# Questions for a Helical Surface: A Nanobody Meets FlgN

A histidine sits near the middle of this site, on a helix of the target. Its ring can pack against a neighbour, its edge can hydrogen-bond, and it can carry a charge. What should a binder place around it, and around the helices beside it?

The target is the flagellar export chaperone FlgN, and the binder is a nanobody, a single antibody domain. Every structure and every result described here comes out of a computer model; none was measured at the bench.

Target, FlgN: MKRSDVLRSVISGVHTDHAGYQALRRLLDEQFDAALRHDTQALAELGTRISTQVALLDESRRERMRQVALLGLRAPASMEHVIALFAQNTRDAVAQLWNALEALVVECKALNTRNCRLMMEQHAMMQRVLDGETDTYAPT

Starting binder: QVQLVESGGGLVQPRGSLRLSCAASGFNLGEAYLSWYRQAPGKEREMVSTILVGLDIENYSDSVKGRFTISRDNAKNTVYLHMNSLKPEDTAVYYCNAYTKDGKPWGQGTQVTVSS

Here is the predicted structure of the unmutated complex.
């Protein structure tokens, strides 16, 4: 396989992963809405769909790492080093695709944290109510 | 200053076709990663199609794959979204967006309405 074919395959994978992270973002937004509604069936279904999407993205990242290794770069190779292998007139476009993917990954992390916080707060509120049912006022 | 301007939206019947334009100024399309998004009333904005002009690499969401095609005219510094086999579900405001070295412009959007 020629170096140019490997470079195109790497970037095509990054491009596909941008769409995959867009799908994950939508699932995380649906999870937030389901959590607000206390829709436990939707949350269970979304949990499965999210896990599946994350597994697909992780497999894609691992394949990208294998492809980057074929480029003969010093370990640890960075995407900056990969981008530098492209012709000068396309480097900016490739860099912008990578920046878009990075921004979306950061957004997905923030959404996941938001969702986890909401569900933790709902769980903590329920525990306070249940503990309150066992509380009695006792003379000190 | 980097800018995007969408045009070409309108009212169309089901199974009809429409071409949207996204004209870029202040940067070259070949140096950018450009996307079409849409937002239906009461829904989150969703990706429709993307293009990496310098490498002729395109992607489409599953909901539009096979019906929509993205293309470019480098001389006019413009990207097109060719929408075919339109459905009522495609009704939305369509936006273009780009990642450029000088900014991340969004257009103001163009309304597409597919009547039932």
């Amino acid at each position: 396989m020629k170096r140019s074919d490997v470079l195109r395959s790497v970037i095509s994978g990054v491009h596909t992963d941008h769409a995959g992270y867009q799908a994950l973002r939508r699932l995380l937004d649906e999870q937030f809405d389901a959590a607000l509604r206390h829709d436990t069936q939707a949350l269970a279904e979304l949990g499965t769909r999210i896990s599946t999407q994350v597994a697909l993205l992780d497999e894609s990242r691992r394949e990208r790492m294998r492809q980057v290794a074929l480029l003969g770069l010093r370990a640890p190779a960075s995407m900056e080093h990969v981008i530098a292998l492209f012709a000068q007139n396309t480097r900016d476009a490739v860099a912008q695709l990578w920046n878009a993917l990075e921004a979306l990954v950061v957004e997905c992390k923030a959404l996941n944290t938001r969702n986890c916080r909401l569900m933790m707060e709902q769980h903590a509120m329920m525990q306070r109510v249940l503990d309150g049912e066992t509380d009695t006022y006792a003379p000190t | 200053q980097v800018q995007l301007v969408e045009s070409g939206g309108g009212l169309v019947q089901p199974r009809g076709s429409l071409r949207l334009s996204c004209a870029a100024s202040g940067f070259n399309l070949g140096e950018a990663y450009l996307s079409w998004y849409r937002q239906a009333p009461g829904k989150e904005r969703e990706m429709v199609s993307t293009i990496l002009v310098g490498l002729d690499i395109e992607n489409y969401s599953d909901s539009v794959k096979g019906r929509f095609t993205i293309s470019r005219d480098n001389a006019k510094n413009t990207v097109y979204l060719h929408m075919n086999s339109l459905k009522p579900e495609d009704t939305a405001v369509y936006y273009c967006n780009a990642y450029t070295k000088d900014g991340k412009p969004w257009g103001q959007g163009t309304q597409v309405t597919v009547s039932s």

Binder residues are numbered sequentially along the chain, not by an antibody scheme. The histidine is target His15. In the starting model, four binder residues meet it: Tyr33 from the first binding loop (CDR1), and Thr50, Ile57 and Asn59 from the second (CDR2). Tyr99, in the third loop (CDR3), lies further along, on target Gln96, Asn99, Ala100 and Ala103. At the framework edge, binder Glu46 forms a salt bridge with target Arg26.

Each step changes the parent, the best design so far. An improved design becomes the next parent; otherwise the parent stays.

## Step 1. Positions 31 and 100

Problem: Binder Glu31, in CDR1, packs against target Asp92, although both carry negative charge. Binder Thr100, in CDR3, only grazes target Gln96. The mutations are E31M and T100Q, made together. Does exchanging an acid for a greasy side chain, and a small polar one for a longer one, help?

Solution: The modelled interface deteriorates, and the starting design remains the parent. The model gives no reliable placement for either new side chain, so the contacts do not explain the result. Removing a like charge might have been expected to help. With two mutations at once, neither can be blamed alone.

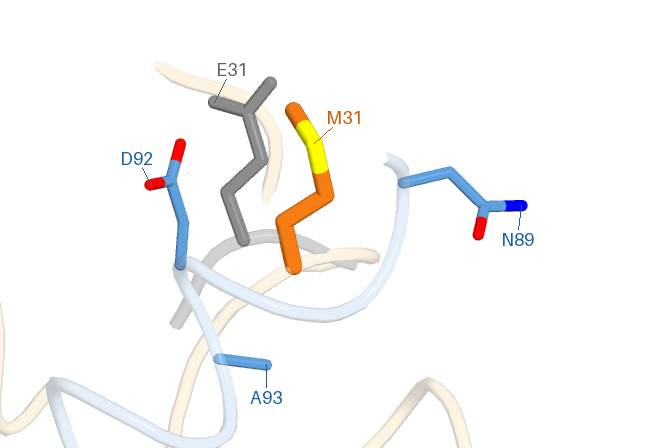
Close-up of E31M laid onto the earlier design's pose, with target residues Asn89, Asp92 and Ala93. The close-ups each come from a single predicted structure, whose polar contacts are dashed; the description keeps to bonds found in a majority of the models.

## Step 2. Position 33

Problem: Binder Tyr33, in CDR1, packs on target His15, His18, Gln96, Leu97 and Ala100, and hydrogen-bonds to His18. The mutation is Y33G, which leaves no side chain at all. How much does this position matter?

Solution: Without the tyrosine, the predicted interface is worse, and the parent is unchanged. The new pose is too uncertain to read contacts from. Glycine cannot replace the packing of an aromatic ring, which is probably the main loss.

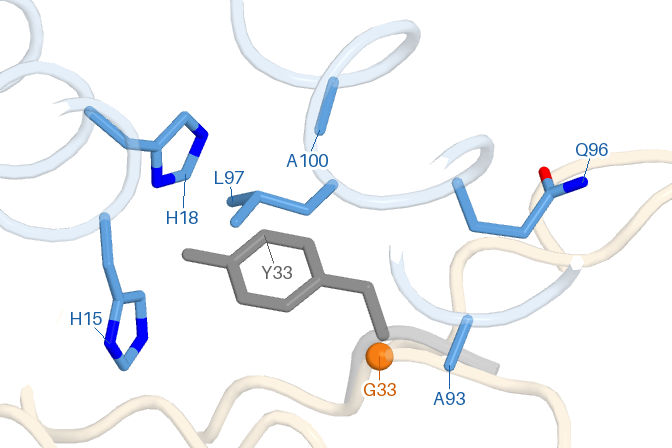
Close-up of Y33G laid onto the earlier design's pose, with target residues His15, His18, Ala93, Gln96, Leu97 and Ala100.

## Step 3. Position 99

Problem: Binder Tyr99, in CDR3, lies across target Gln96, Asn99, Ala100 and Ala103. The mutation is Y99G. Does the loop need a side chain here, or is its backbone enough?

Solution: Again the modelled interface deteriorates, and the parent stays. No dependable pose emerges for Gly99. The likely reason is the bare loss of contact surface, since glycine has nothing to lay over those four residues.

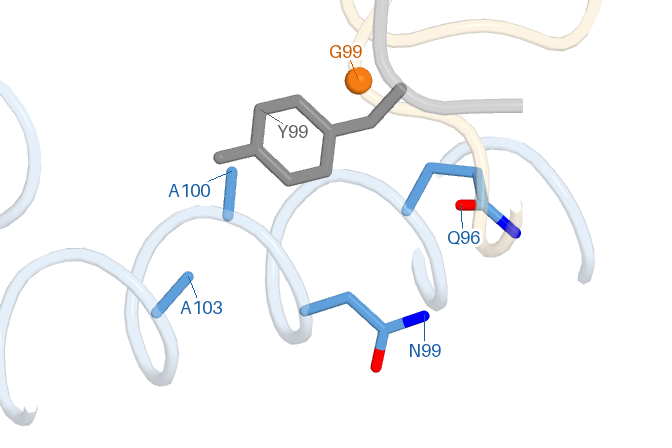
Close-up of Y99G laid onto the earlier design's pose, with target residues Gln96, Asn99, Ala100 and Ala103.

## Step 4. Positions 51 and 99

Problem: Tyr99 comes up again, this time with a long, positively charged replacement: Y99R. It arrives with I51L, a swap between two greasy residues in CDR2, where binder Ile51 barely reaches target His15. What does the pair do?

Solution: The modelled interface improves, and both mutations are carried into the new parent. Arg99 packs on target Gln96 and Ala100 and hydrogen-bonds to the backbone of Gln96, while giving up Asn99 and Ala103. Leu51 still only brushes His15. Elsewhere, binder Leu52 gains packing on target Val94, and Glu31 no longer packs on Asp92. Arginine's length and polarity may suit this mixed surface, but the pair was never separated, so the credit is shared.

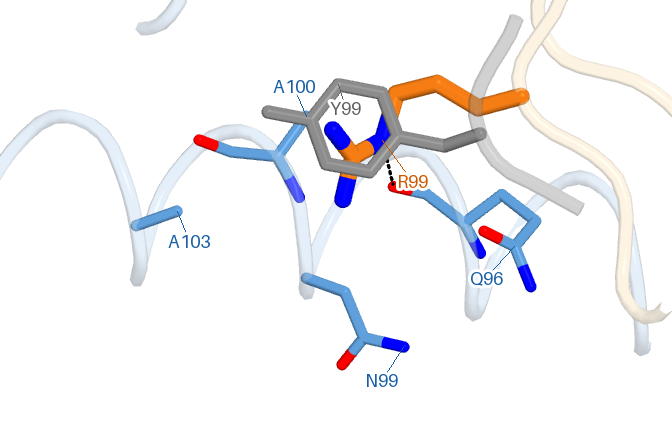
Close-up of Y99R, with target residues Gln96, Asn99, Ala100 and Ala103.

## Step 5. Position 55

Problem: Binder Leu55, in CDR2, packs on target Phe86 and Thr90, and its backbone hydrogen-bonds to target Arg8. The mutation is L55W. Can a much larger aromatic side chain make more of this spot?

Solution: The predicted interface becomes far worse, and the parent is kept. Trp55 has no trustworthy placement, so its contacts cannot be listed. Sheer bulk is the likeliest trouble: a space that suits leucine may not admit tryptophan without disturbing the loop.

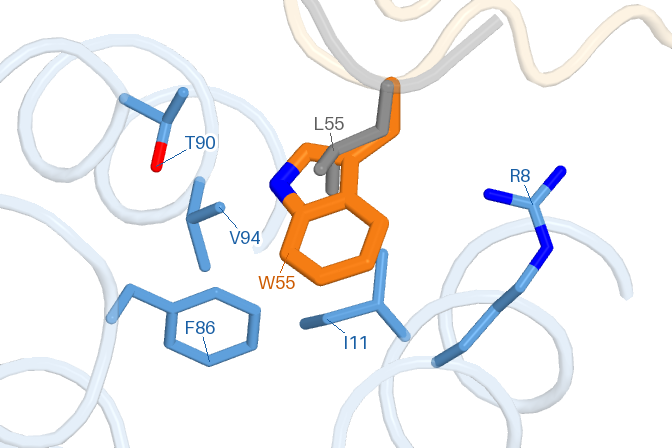
Close-up of L55W, with target residues Arg8, Ile11, Phe86, Thr90 and Val94.

## Step 6. Position 33

Problem: Tyr33 still packs on His15, His18, Gln96, Leu97 and Ala100 of the target, and still hydrogen-bonds to His18. The mutation is Y33F, which removes only the hydroxyl group. Is that hydrogen bond worth having?

Solution: Here the modelled interface improves, and Phe33 joins the parent. The ring keeps all five packing partners; only the hydrogen bond to His18 goes. One plausible reading is that burying the polar hydroxyl costs more than its single bond repays.

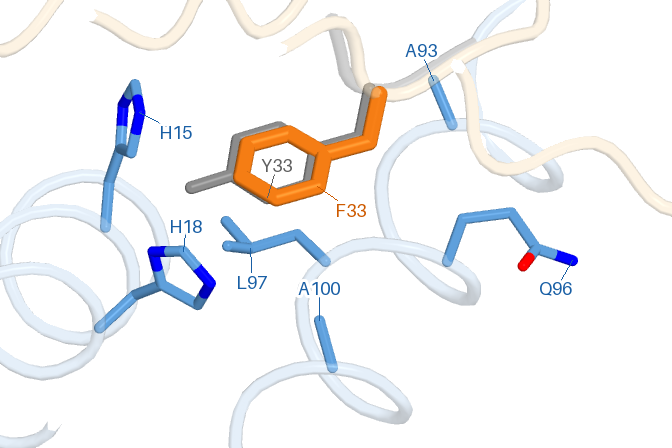
Close-up of Y33F, with target residues His15, His18, Ala93, Gln96, Leu97 and Ala100.

## Step 7. Position 59

Problem: Binder Asn59, in CDR2, packs on target His15, and its side chain hydrogen-bonds to the backbone of that same residue. The mutation is N59Q. The amide group is kept, but it now sits one carbon further out. Does the extra length matter?

Solution: A large deterioration follows in the predicted interface, and Asn59 stays in the parent. The model does not settle on a pose for Gln59. Since the chemistry is otherwise the same, the added length is the natural suspect: the amide may no longer sit where His15 can use it.

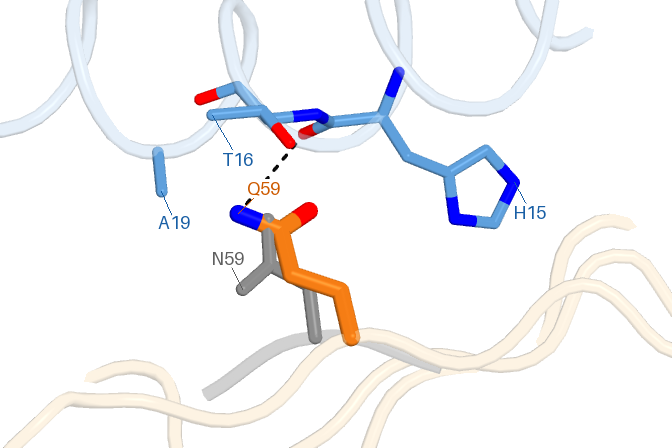
Close-up of N59Q, with target residues His15, Thr16 and Ala19.

## Step 8. Position 99

Problem: In the current parent, binder Arg99 packs on target Gln96 and Ala100, though its earlier hydrogen bond is no longer modelled. The mutation is R99Q, shorter and uncharged but still polar. Will polarity alone do?

Solution: The modelled interface is worse, and the parent keeps Arg99. Gln99 packs on the same two target residues, so its own contacts do not explain the drop. The visible losses lie elsewhere: Leu52 leaves Val94, and Asn59 loses its hydrogen bond to the His15 backbone. Why a change in CDR3 goes with losses in CDR2 is not clear from the contacts.

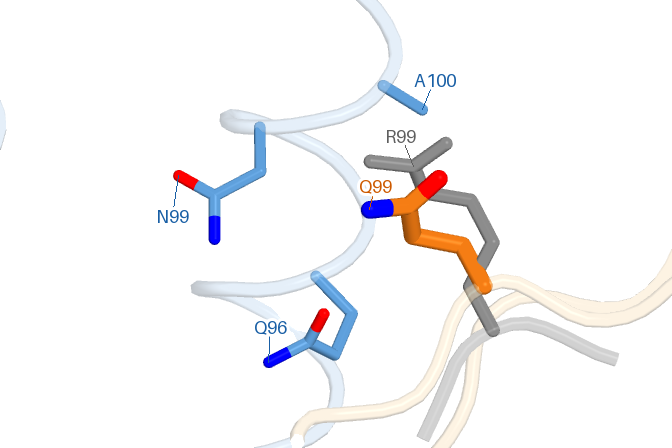
Close-up of R99Q, with target residues Gln96, Asn99 and Ala100.

## Step 9. Positions 33 and 53

Problem: Binder Phe33 packs on His15, His18, Gln96, Leu97 and Ala100 of the target. Binder Val53, in CDR2, has no steady target contact. The mutations are F33V and V53I. Can a small greasy side chain stand in for the ring while a neighbouring loop gains a little bulk?

Solution: The predicted interface deteriorates sharply, so neither mutation is kept. Both new side chains are left without a confident position. Valine is smaller than phenylalanine and lacks its flat ring, which probably leaves part of the surface uncovered, though the pairing with V53I prevents a firm verdict.

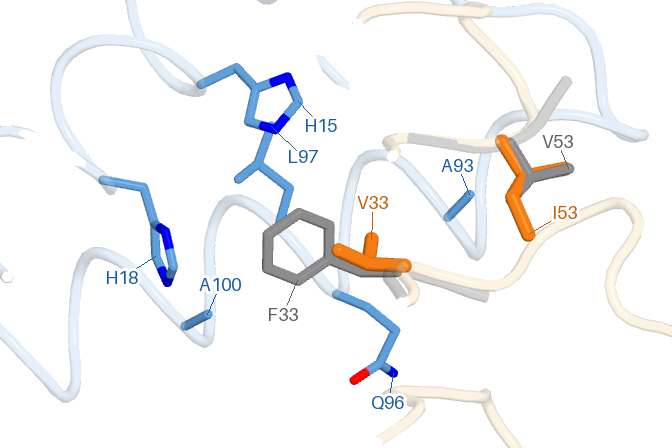
Close-up of F33V and V53I laid onto the earlier design's pose, with target residues His15, His18, Ala93, Gln96, Leu97 and Ala100.

## Step 10. Positions 57 and 59

Problem: Two CDR2 residues change together. Binder Ile57 packs on target Arg8 and His15; Asn59 packs on His15 and hydrogen-bonds to its backbone. The mutations are I57K and N59F, so a greasy residue becomes charged and a polar one becomes greasy. Does the exchange work?

Solution: The modelled interface is far worse, and the parent is unchanged. Neither replacement has a pose worth interpreting. Lysine would bring positive charge towards Arg8, a plausible penalty, but the share owed to each mutation is unknown.

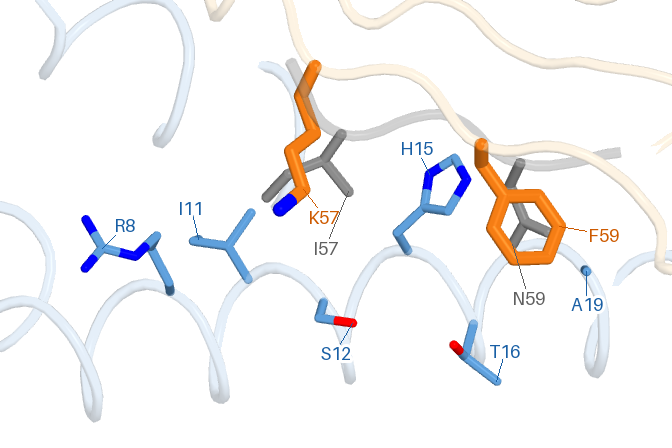
Close-up of N59F and I57K, with target residues Arg8, Ile11, Ser12, His15, Thr16 and Ala19.

## Step 11. Position 57

Problem: Ile57, packing on target Arg8 and His15, is now changed alone. The mutation is I57L, with the same atoms but a branch placed one carbon further out. Can so small a rearrangement register?

Solution: The modelled interface improves by a wide margin, and Leu57 enters the parent. It packs on target Ile11, Ser12 and His15, leaving Arg8. Binder Leu55 also picks up packing on Ile11, while Leu52 loses Val94 and Glu31 no longer sits close to Asp92. The likely gain is greasy contact with Ile11 in place of contact with a charged arginine.

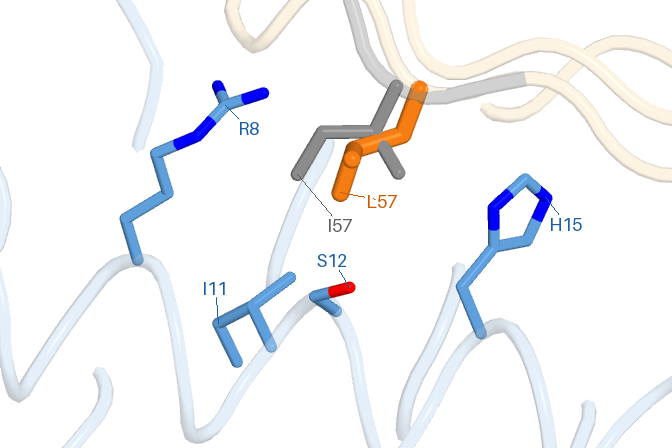
Close-up of I57L, with target residues Arg8, Ile11, Ser12 and His15.

## Step 12. Positions 33 and 59

Problem: Phe33 keeps its five packing partners, His15, His18, Gln96, Leu97 and Ala100, and Asn59 keeps its side-chain hydrogen bond to the His15 backbone. The mutations are F33L and N59P. Would leucine serve where the ring sits, and proline where the amide sits?

Solution: The predicted interface falls far below the parent's, and both mutations are dropped. No settled pose is available for either residue. Proline's side chain cannot form the hydrogen bond that asparagine makes, which may be part of the cost; how much leucine adds cannot be told.

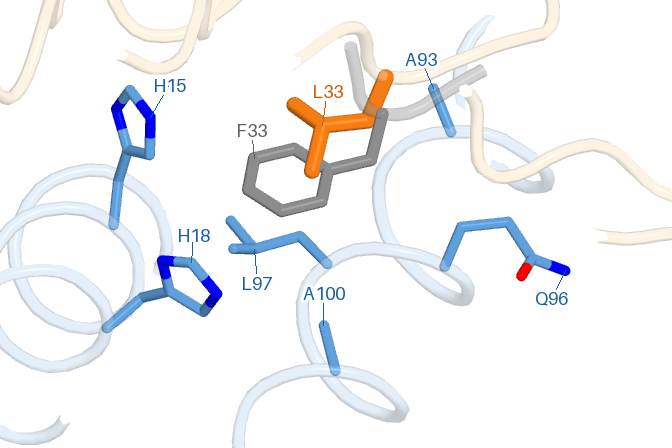
Close-up of F33L laid onto the earlier design's pose, with target residues His15, His18, Ala93, Gln96, Leu97 and Ala100.

## Step 13. Position 100

Problem: Binder Thr100 still does little more than skim target Gln96. The mutation is T100K, longer and positively charged. Can a near-idle position be put to work?

Solution: The modelled interface deteriorates, and Thr100 stays. Lys100 touches Gln96 as lightly as threonine did. Around it, Phe33 gains a backbone hydrogen bond to Gln96, but Leu55 loses Ile11 and Arg99 loses Gln96. Those losses fit the result, though the contacts do not show why lysine brings them about.

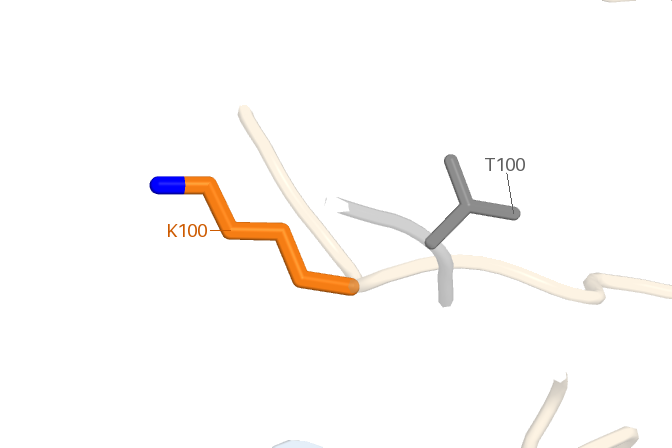
Close-up of T100K, with the old binder laid onto the new pose and no target residue near enough to be drawn.

## Step 14. Position 58

Problem: Binder Glu58, in CDR2, makes only fleeting contact with target His15. The mutation is E58S, smaller and uncharged. Does the acid contribute anything?

Solution: The modelled interface holds level, with no real change, and the parent is retained. Ser58 meets His15 as faintly as glutamate did. A side chain so little involved probably has little to lose.

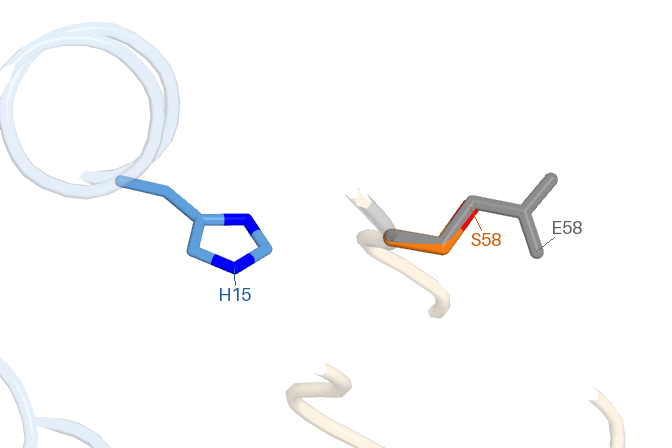
Close-up of E58S, with target residue His15.

## Step 15. Positions 31 and 99

Problem: Glu31 now touches target Asp92, Ala93 and Gln96 only lightly, while Arg99 packs on Gln96 and Ala100. The mutations are E31T and R99G. What happens when the acid becomes small and neutral and the arginine loses its side chain?

Solution: The predicted interface is far worse, and the parent survives. Neither new residue can be placed with confidence. Losing arginine's packing is a reasonable explanation, but the part played by E31T remains open.

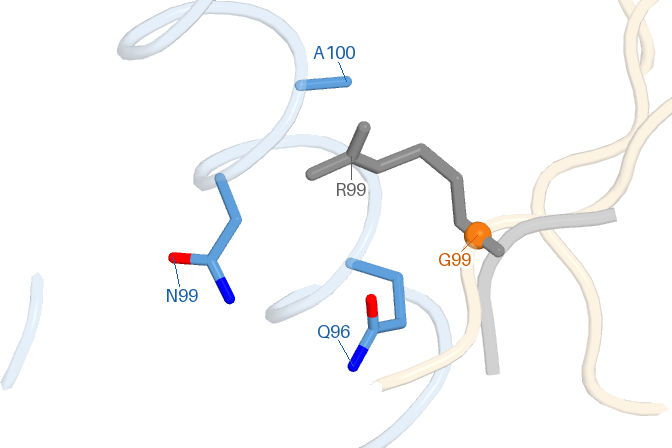
Close-up of R99G laid onto the earlier design's pose, with target residues Gln96, Asn99 and Ala100.

## The design that remains

The best design carries I51L, Y99R, Y33F and I57L. Its modelled interface is far better than the starting one, and its pose is predicted with confidence.

Final binder: QVQLVESGGGLVQPRGSLRLSCAASGFNLGEAFLSWYRQAPGKEREMVSTLLVGLDLENYSDSVKGRFTISRDNAKNTVYLHMNSLKPEDTAVYYCNARTKDGKPWGQGTQVTVSS

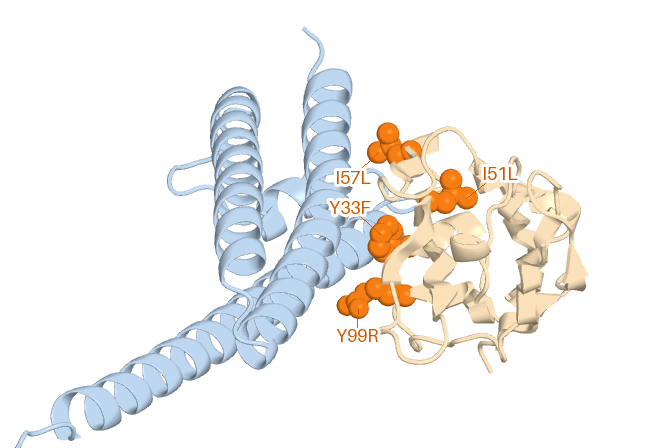
The whole final complex, target pale blue and binder pale orange, with the side chains that differ from the start as orange spheres.

## What this target wants from a binder

The predictions favor a flat aromatic ring at position 33, over His15, His18, Gln96, Leu97 and Ala100. Phenylalanine does better than tyrosine, and glycine does worse; valine and leucine also fail, though only in pairs.

Around His15 and Ile11, they favor leucine at 57 and asparagine at 59. Glutamine at 59 fails by itself, while phenylalanine and proline fail in company. Lysine at 57 is doubtful, having been tried only beside N59F. Position 55 suits leucine, not tryptophan.

At 99, arginine is favored over glutamine, and glycine is best avoided. Arginine's advantage over tyrosine is less certain, because it arrived with I51L.

At the rim, 58 tolerates serine, but light contact is no promise of freedom: lysine at 100 does harm. Keeping Glu31 is the cautious choice, as its replacements were tried only in pairs. Thr50 on His15, Leu52 on Ala93 and Leu97, Met47 on Ala19 and Gln22, and Glu46 with Arg26 all persist in the final model. They are sensible to keep, though their worth was never tested.